Target, an ABM domain-containing protein from Anaerolineae: MILVRMVFQVKWGKVHEVVNEFKQIEEMMRRVTGSNLRVRILTDLSGPFNTVVQEIEVESLAEWERQRATLFSDPEFQQRQAVSEQPFEAGSIEFYTIEAELGKQ

Starting minibinder: MLELLREAAEALSPEEFEEFLEAVREFARRKGIPGPPENVAYFYVQTFMGSGDVKEAAKRALKFLRSN

In silico complex, binder last:
Amino acid sequence: MILVRMVFQVKWGKVHEVVNEFKQIEEMMRRVTGSNLRVRILTDLSGPFNTVVQEIEVESLAEWERQRATLFSDPEFQQRQAVSEQPFEAGSIEFYTIEAELGKQ
Amino acid sequence: MLELLREAAEALSPEEFEEFLEAVREFARRKGIPGPPENVAYFYVQTFMGSGDVKEAAKRALKFLRSN
């Protein structure tokens, strides 16, 4: 089990738009792939302003890439993404092995 | 190696891919983005995959990295 963690520095005034877009992309991902991955979308409570974090738990890096490839091939996704100015100043992706999950059910 | 990044490397000439990686390293340094340059490269290729074509995604990523 791995955690995919993407951290976005979002342009001023765009945080709500980005959070909503990420929710919609994840709904599309579920439809297109049939998967039900655990996803969290976070914003800064105390930390660098205009930060959005997306965390996705997935079985393996290979499974992550298979699901992304399916999404990227989808005509609805391509239409949705074709036009927009990017709302980010910068972004990064990190991959972690989930070694334990304590206090969860 | 992340498969999408390998696909980008195969779709571009060696010179184009090295140019892309250099732009990634410069952008990461300028913005203070931690971690391996390959993760940054992967992130920006996937960001532009709305085109549906990995070669086009890499070209748009390069333009973005040089403009920001």

Every structure and effect described here is a computed prediction, and no binding was measured.

## Mutant 1

Binder Glu3, whose backbone hydrogen-bonds to target Glu65, goes to Gln, and Asn39, resting on target Phe95, goes to Lys. The pair is predicted to be severely damaging, with no reliable bound structure. Lysine may fit poorly beside the aromatic ring, but neither mutation is tested alone.

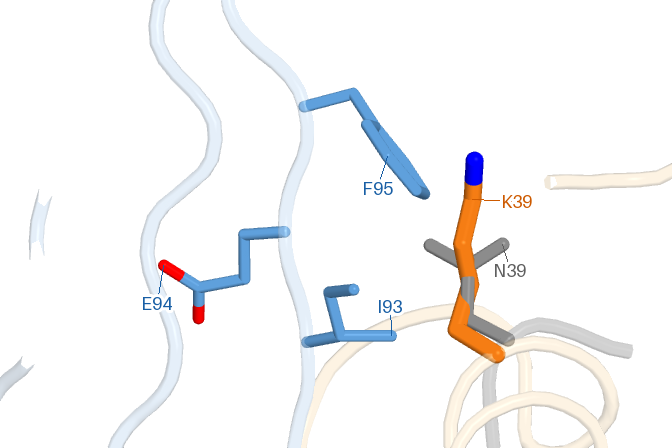
Asn39 to Lys overlaid on the earlier pose near Ile93, Glu94 and Phe95, with the old side chain gray, the new one orange and target residues blue. Throughout, dashed lines are the polar contacts of just the one model drawn; the discussion ignores those that don't recur across predictions.

## Mutant 2

The mutations are Phe27 to His and Phe43 to Trp. Phe27 touches target Ala90, while Phe43 sits against target Met6, Phe8 and Gly91 through Ile93. The mutant comes out far behind in the prediction and cannot be placed confidently. Tryptophan may be too bulky for this site.

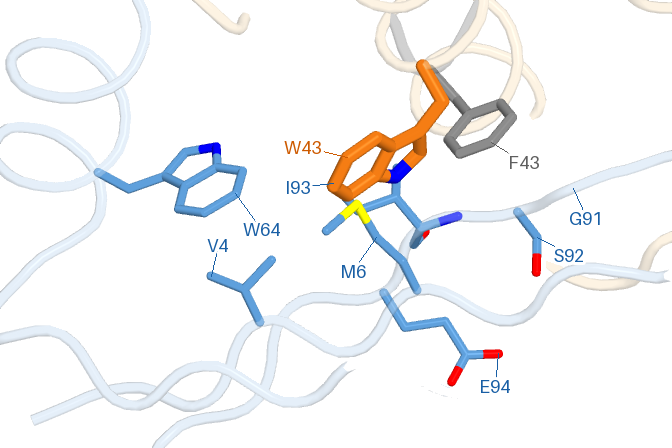
Phe43 to Trp overlaid on the earlier pose near target Met6, Trp64 and Ile93.

## Mutant 3

Glu3 to Arg accompanies Tyr42 to Lys. Glu3 meets target Glu65 through its backbone; Tyr42 hydrogen-bonds to target Trp64 and covers Ile93 and Phe95. This is a much poorer predicted binder, lacking a dependable pose. Lysine probably cannot replace a ring on that hydrophobic surface.

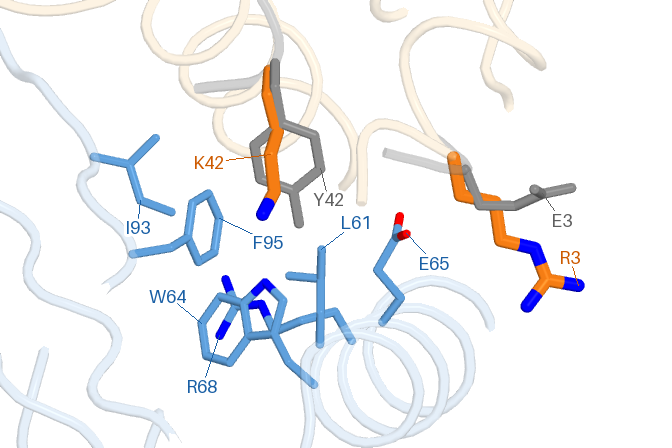
Tyr42 to Lys and Glu3 to Arg overlaid on the earlier pose near target Trp64, Glu65 and Phe95.

## Mutant 4

Tyr42, with the same contacts, goes to Ile, and loop residue Gly52, grazing target Phe72 and Gln78, goes to Arg. The prediction puts this mutant far behind, with its placement uncertain. Isoleucine lacks tyrosine's reach and hydroxyl, though arginine could also strain the loop.

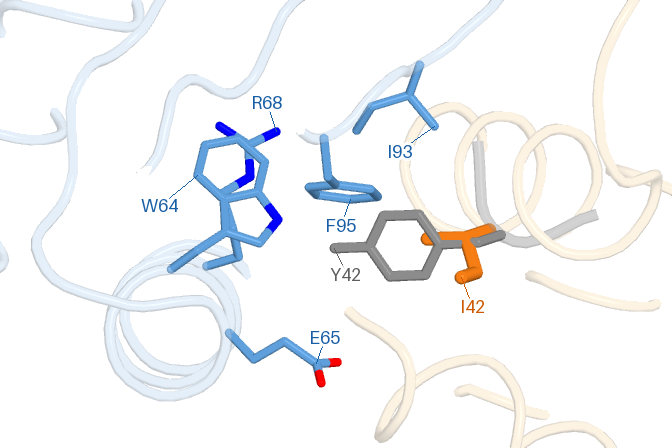
Tyr42 to Ile overlaid on the earlier pose near target Trp64, Ile93 and Phe95.

## Mutant 5

Phe27 to His, beside target Ala90, is paired with Gln46 to Met, against target Phe72. The result is a better predicted binder and becomes the best design so far.

Met46 reaches target Trp64 as well as Phe72, while His27 only brushes Glu89 and Ala90. Binder Lys31 gains a salt bridge to target Glu89, Phe43 reaches target Phe88 and Phe64 meets target Gln86, although Asn39 leaves target Phe95. Flexible, nonpolar methionine plausibly suits the aromatic patch, but the credit cannot be divided. His27's presence here also points to Trp43 as mutant 2's likelier problem.

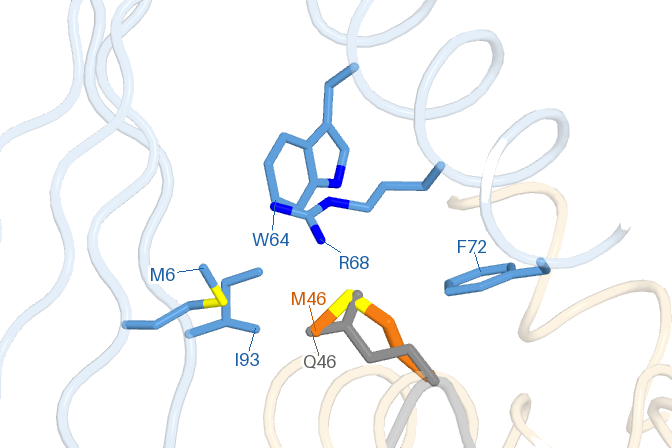
Gln46 to Met near target Trp64, Arg68 and Phe72.

## Mutant 6

Leu4, whose backbone bonds to target Glu65, goes to Phe. Phe43, against target Phe8, Phe88 and Gly91 through Ile93, goes to Tyr. Together they are predicted to be highly damaging, and no convincing complex emerges. The enclosed site may have no room for a hydroxyl.

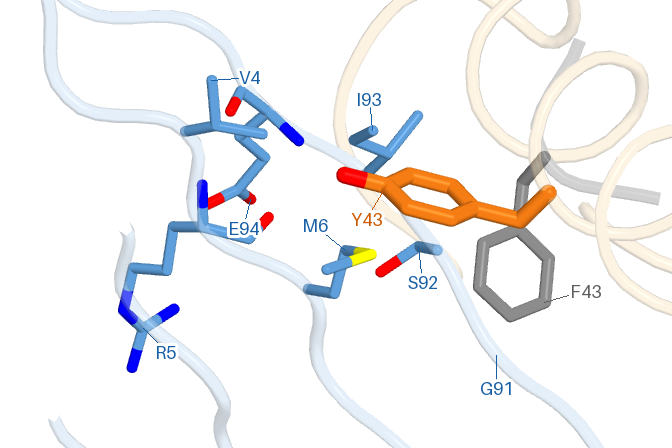
Phe43 to Tyr overlaid on the earlier pose near target Met6, Gly91 and Ile93.

## Mutant 7

Phe43 to Leu, at that same site, comes with Tyr44 to Met; Tyr44 hydrogen-bonds to the backbone of target Gly91. The mutant is a far poorer predicted binder with no settled pose. Leucine may underfill the site, and methionine has no hydroxyl to offer the target's strand.

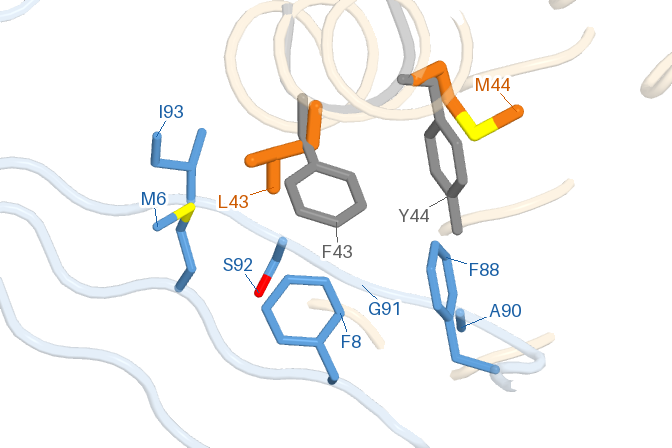
Phe43 to Leu and Tyr44 to Met overlaid on the earlier pose near target Phe8, Phe88 and Gly91.

## Mutant 8

Thr47, touching target Phe88, goes to Ser, and Phe64, lying across target Gln86, Phe88 and Glu89, goes to Leu. The pair comes out far behind in the prediction, without a trustworthy structure. Both mutations trim nonpolar surface, which may leave that target loop poorly covered.

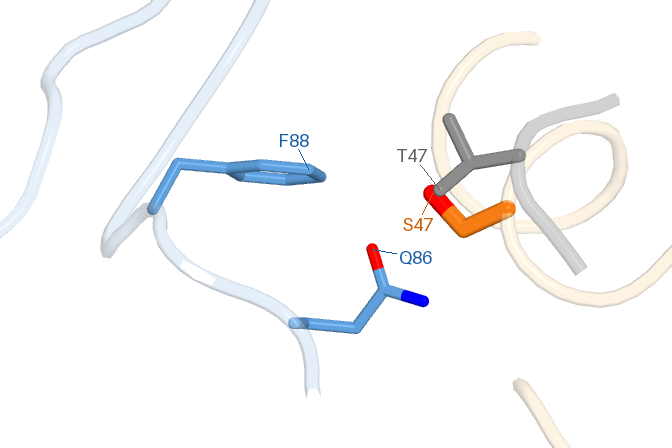
Thr47 to Ser overlaid on the earlier pose near target Gln86 and Phe88.

## Mutant 9

Leu4 to Asn alters a residue bonded through its backbone to target Glu65, and Phe43 to His alters the ring between target Phe8 and Ile93. The predicted damage is large, and the binder's position is unresolved. Histidine is probably too small and polar here, though Asn4 may contribute.

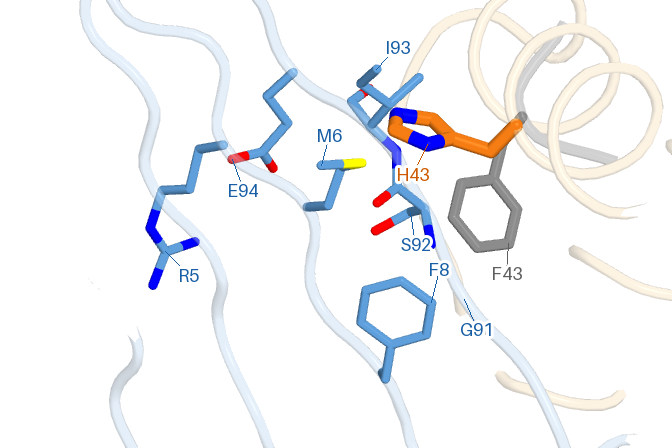
Phe43 to His overlaid on the earlier pose near target Met6, Phe8 and Ile93.

## Mutant 10

Tyr44 to Leu and Thr47 to Phe change the residues meeting target Gly91 and Phe88, respectively. This is a much poorer predicted binder, with no credible pose. Leucine cannot make tyrosine's hydrogen bond, and a ring at 47 may crowd its neighbors.

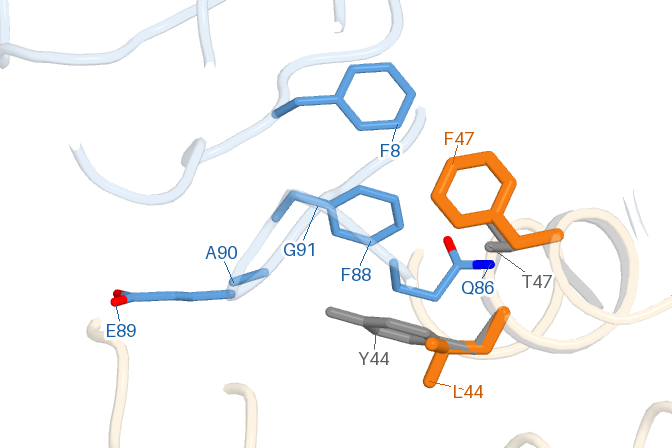
Thr47 to Phe and Tyr44 to Leu overlaid on the earlier pose near target Phe88 and Gly91.

## Mutant 11

Pro36 to Ser falls in a binder loop, and Ala58 to Val in the fourth helix. Neither old residue touches the target consistently. The pair is predicted to be advantageous and is carried forward. The new residues also stay clear of the target, so contacts do not explain the gain.

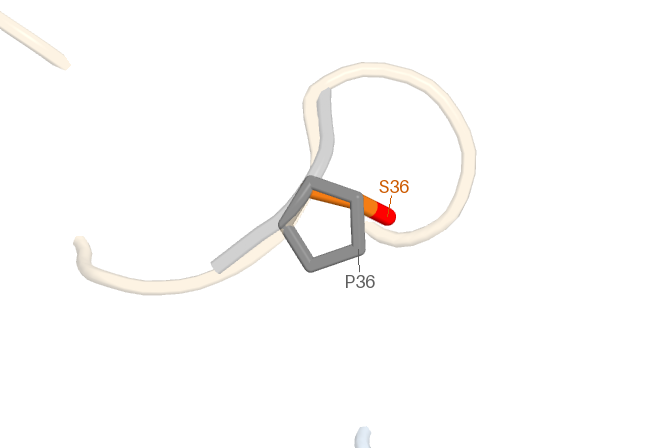
Pro36 to Ser, with no target residue near enough to draw.

## Mutant 12

Pro34 goes to Gln and Val40 to Asn, both at positions without lasting target contact. The mutant comes out ahead in the prediction, becoming the best design so far.

Gln34 skims target Ser92 and Glu94, and Asn40 skims Ser92 and Ile93. Binder His27 gains a hydrogen bond to the backbone of target Glu89, Ile33 meets target Gln9, and Asn68 meets Glu89, while Thr47 loosens from target Phe88. The new residues make little contact themselves, so they may help by adjusting how the binder sits along the strand.

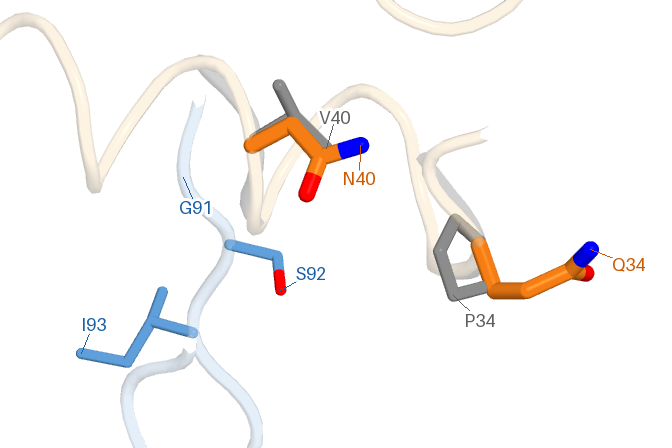
Val40 to Asn and Pro34 to Gln near target Gly91, Ser92 and Ile93.

## Mutant 13

Asn40, lightly touching target Ser92 and Ile93, goes to His, and Asn68, against target Glu89, goes to Asp. The outcome is a poorer predicted binder. His40 rests on Ser92 and binder Asn39 gains target Ile93, but Asp68 disengages and Met46 loses target Trp64. Repulsion between Asp68 and Glu89 is one plausible cause.

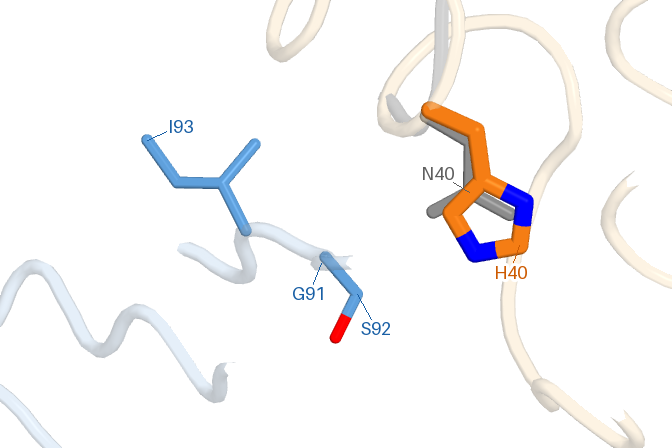
Asn40 to His near target Gly91, Ser92 and Ile93.

## Mutant 14

Leu2, nestled against target Leu61, Glu65 and Phe95, goes to Arg. Phe43, contacting target Met6, Phe8, Phe88 and Gly91 through Ile93, goes to Leu. The combination is predicted to be very damaging.

Arg2 merely grazes Glu65, and binder Leu4 loses its backbone bond there. Leu43 keeps the old contacts except Phe88. A charged residue probably loosens the binder's N-terminus from its hydrophobic patch, and leucine's shorter reach may add to the loss.

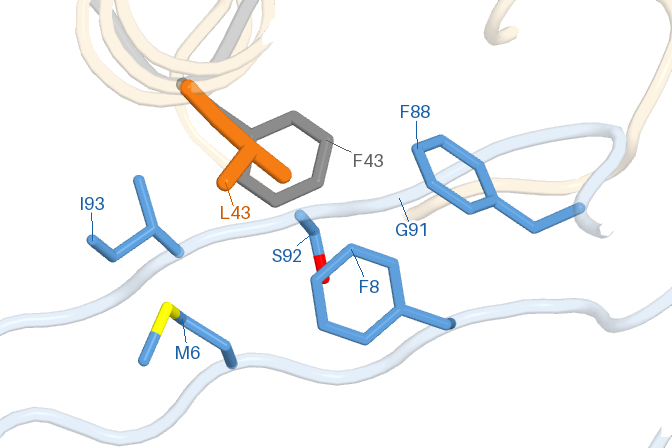
Phe43 to Leu near target Met6, Phe8, Phe88 and Ile93.

## Mutant 15

Leu4 to Ile is combined with Phe64 to Glu. Leu4's backbone bonds to target Glu65, and Phe64 spans target Gln86, Phe88 and Glu89. The prediction leaves this mutant far behind.

Ile4 trades the bond for contact with target Phe72, Glu64 retains only Gln86, and binder Ile33 loses target Gln9. An acid seems ill suited between a phenyl ring and another acid, though either mutation could be responsible.

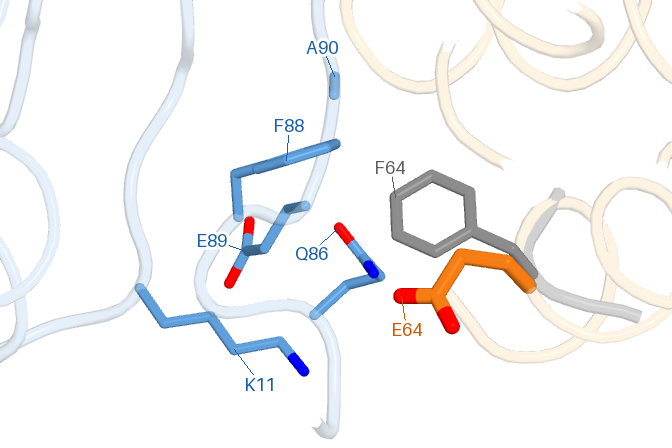
Phe64 to Glu near target Gln86, Phe88 and Glu89.

## Mutant 16

Ile33, against target Gln9 and Ala90, goes to Lys, and Thr47, just reaching target Gln81, Gln86 and Phe88, goes to Ile. The pair is predicted to be tolerated, with about equal standing, and is not kept.

Ile47 settles onto Phe88, whereas Lys33 only brushes target Val7 and Ala90 through Ser92. Binder Phe43 loses Phe88, and Lys31 loses its backbone bond to Gln9. Gains and losses may cancel.

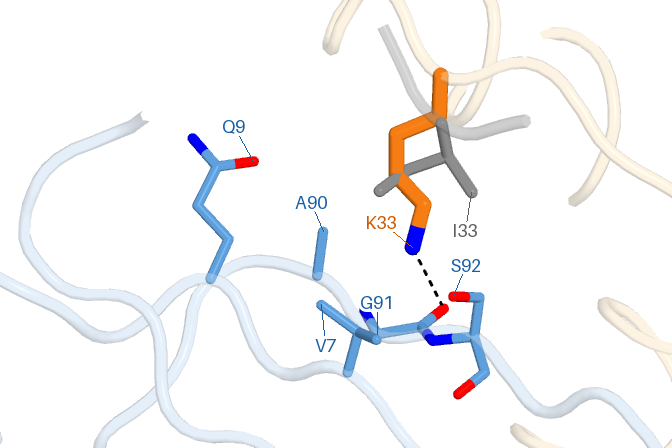
Ile33 to Lys near target Val7, Gln9 and Ala90.

## Mutant 17

His27, bonded to the backbone of target Glu89 and touching Ala90, goes to Asp. Gly50, faintly contacting target Phe77, Gln78 and Gln81, goes to Asn. This is a far poorer predicted binder.

Asn50 meets Gln81 and binder Thr47 regains target Phe88, but Asp27 makes no lasting contact. Binder Lys31 picks up a bond to Glu89's backbone while losing its salt bridge and its contacts with target Gln9 and Ala90. Aspartate may repel Glu89 or divert Lys31.

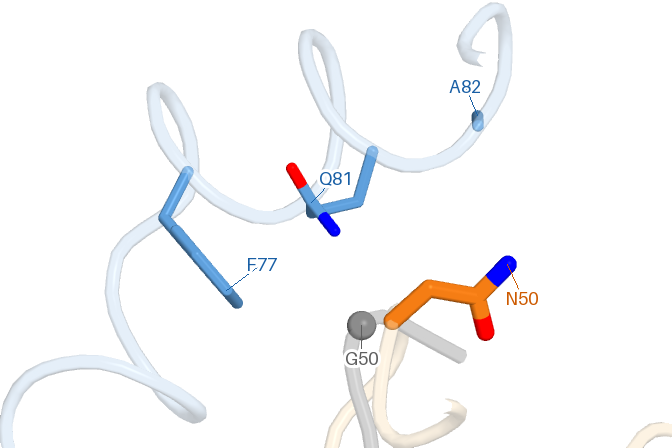
Gly50 to Asn near target Phe77, Gln81 and Ala82.

## Mutant 18

Tyr42, engaging target Trp64, Ile93 and Phe95, goes to Ser, and Phe48, against target Gln86, goes to Leu. The mutant comes out far behind in the prediction. Leu48 preserves its contact while Ser42 holds none, suggesting that the missing tyrosine is the main cost. A hydroxyl on so short a side chain apparently cannot reach Trp64.

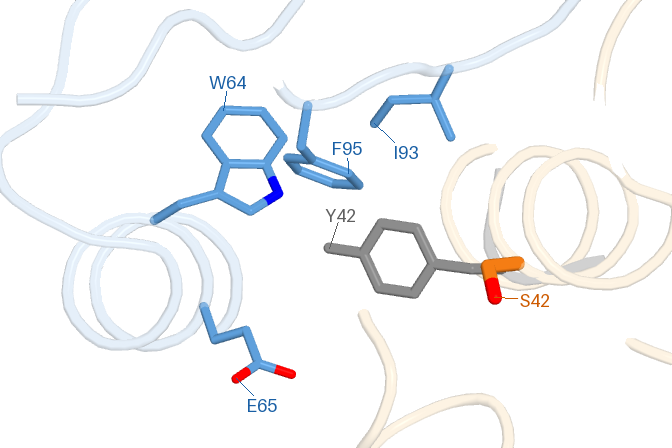
Tyr42 to Ser near target Trp64, Ile93 and Phe95.

## What the predictions favor

The best design overall is mutant 12, carrying Phe27 to His, Pro34 to Gln, Pro36 to Ser, Val40 to Asn, Gln46 to Met and Ala58 to Val. It is a far better predicted binder than the start, with a confidently modelled interface.

Final sequence: MLELLREAAEALSPEEFEEFLEAVREHARRKGIQGSPENNAYFYVMTFMGSGDVKEAVKRALKFLRSN

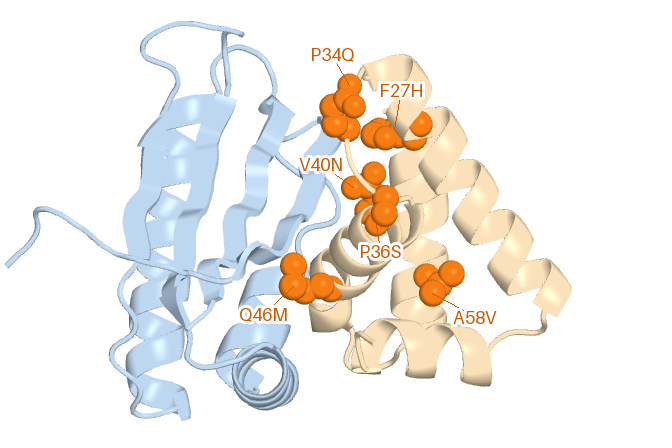
The final complex, with the target pale blue, the binder pale orange and side chains that differ from the start as orange spheres.

The predictions favor an aromatic center on the binder's third helix: Phe43 against target Met6, Phe8, Phe88 and Gly91 through Ile93; Tyr42 covering Ile93 and Phe95 while bonding to Trp64; and Tyr44 bonding to Gly91's backbone. Every mutant altering one of these falls far behind, although each carries a second mutation.

Around that center, they favor nonpolar side chains: Met46 and Met49 at target Phe72, Leu2 at target Leu61 and Phe95, and Phe64 at target Phe88. Polar contacts complete the interface, with His27 and Lys31 engaging target Glu89, Asn39 bonding to target Glu94 and Ile93's backbone, and the backbone of Glu3 and Leu4 meeting target Glu65.

The predictions argue against resizing or adding polarity to Phe43, replacing either tyrosine, putting a charge at binder position 2, or placing acids at binder positions 27, 64 and 68, near target Glu89.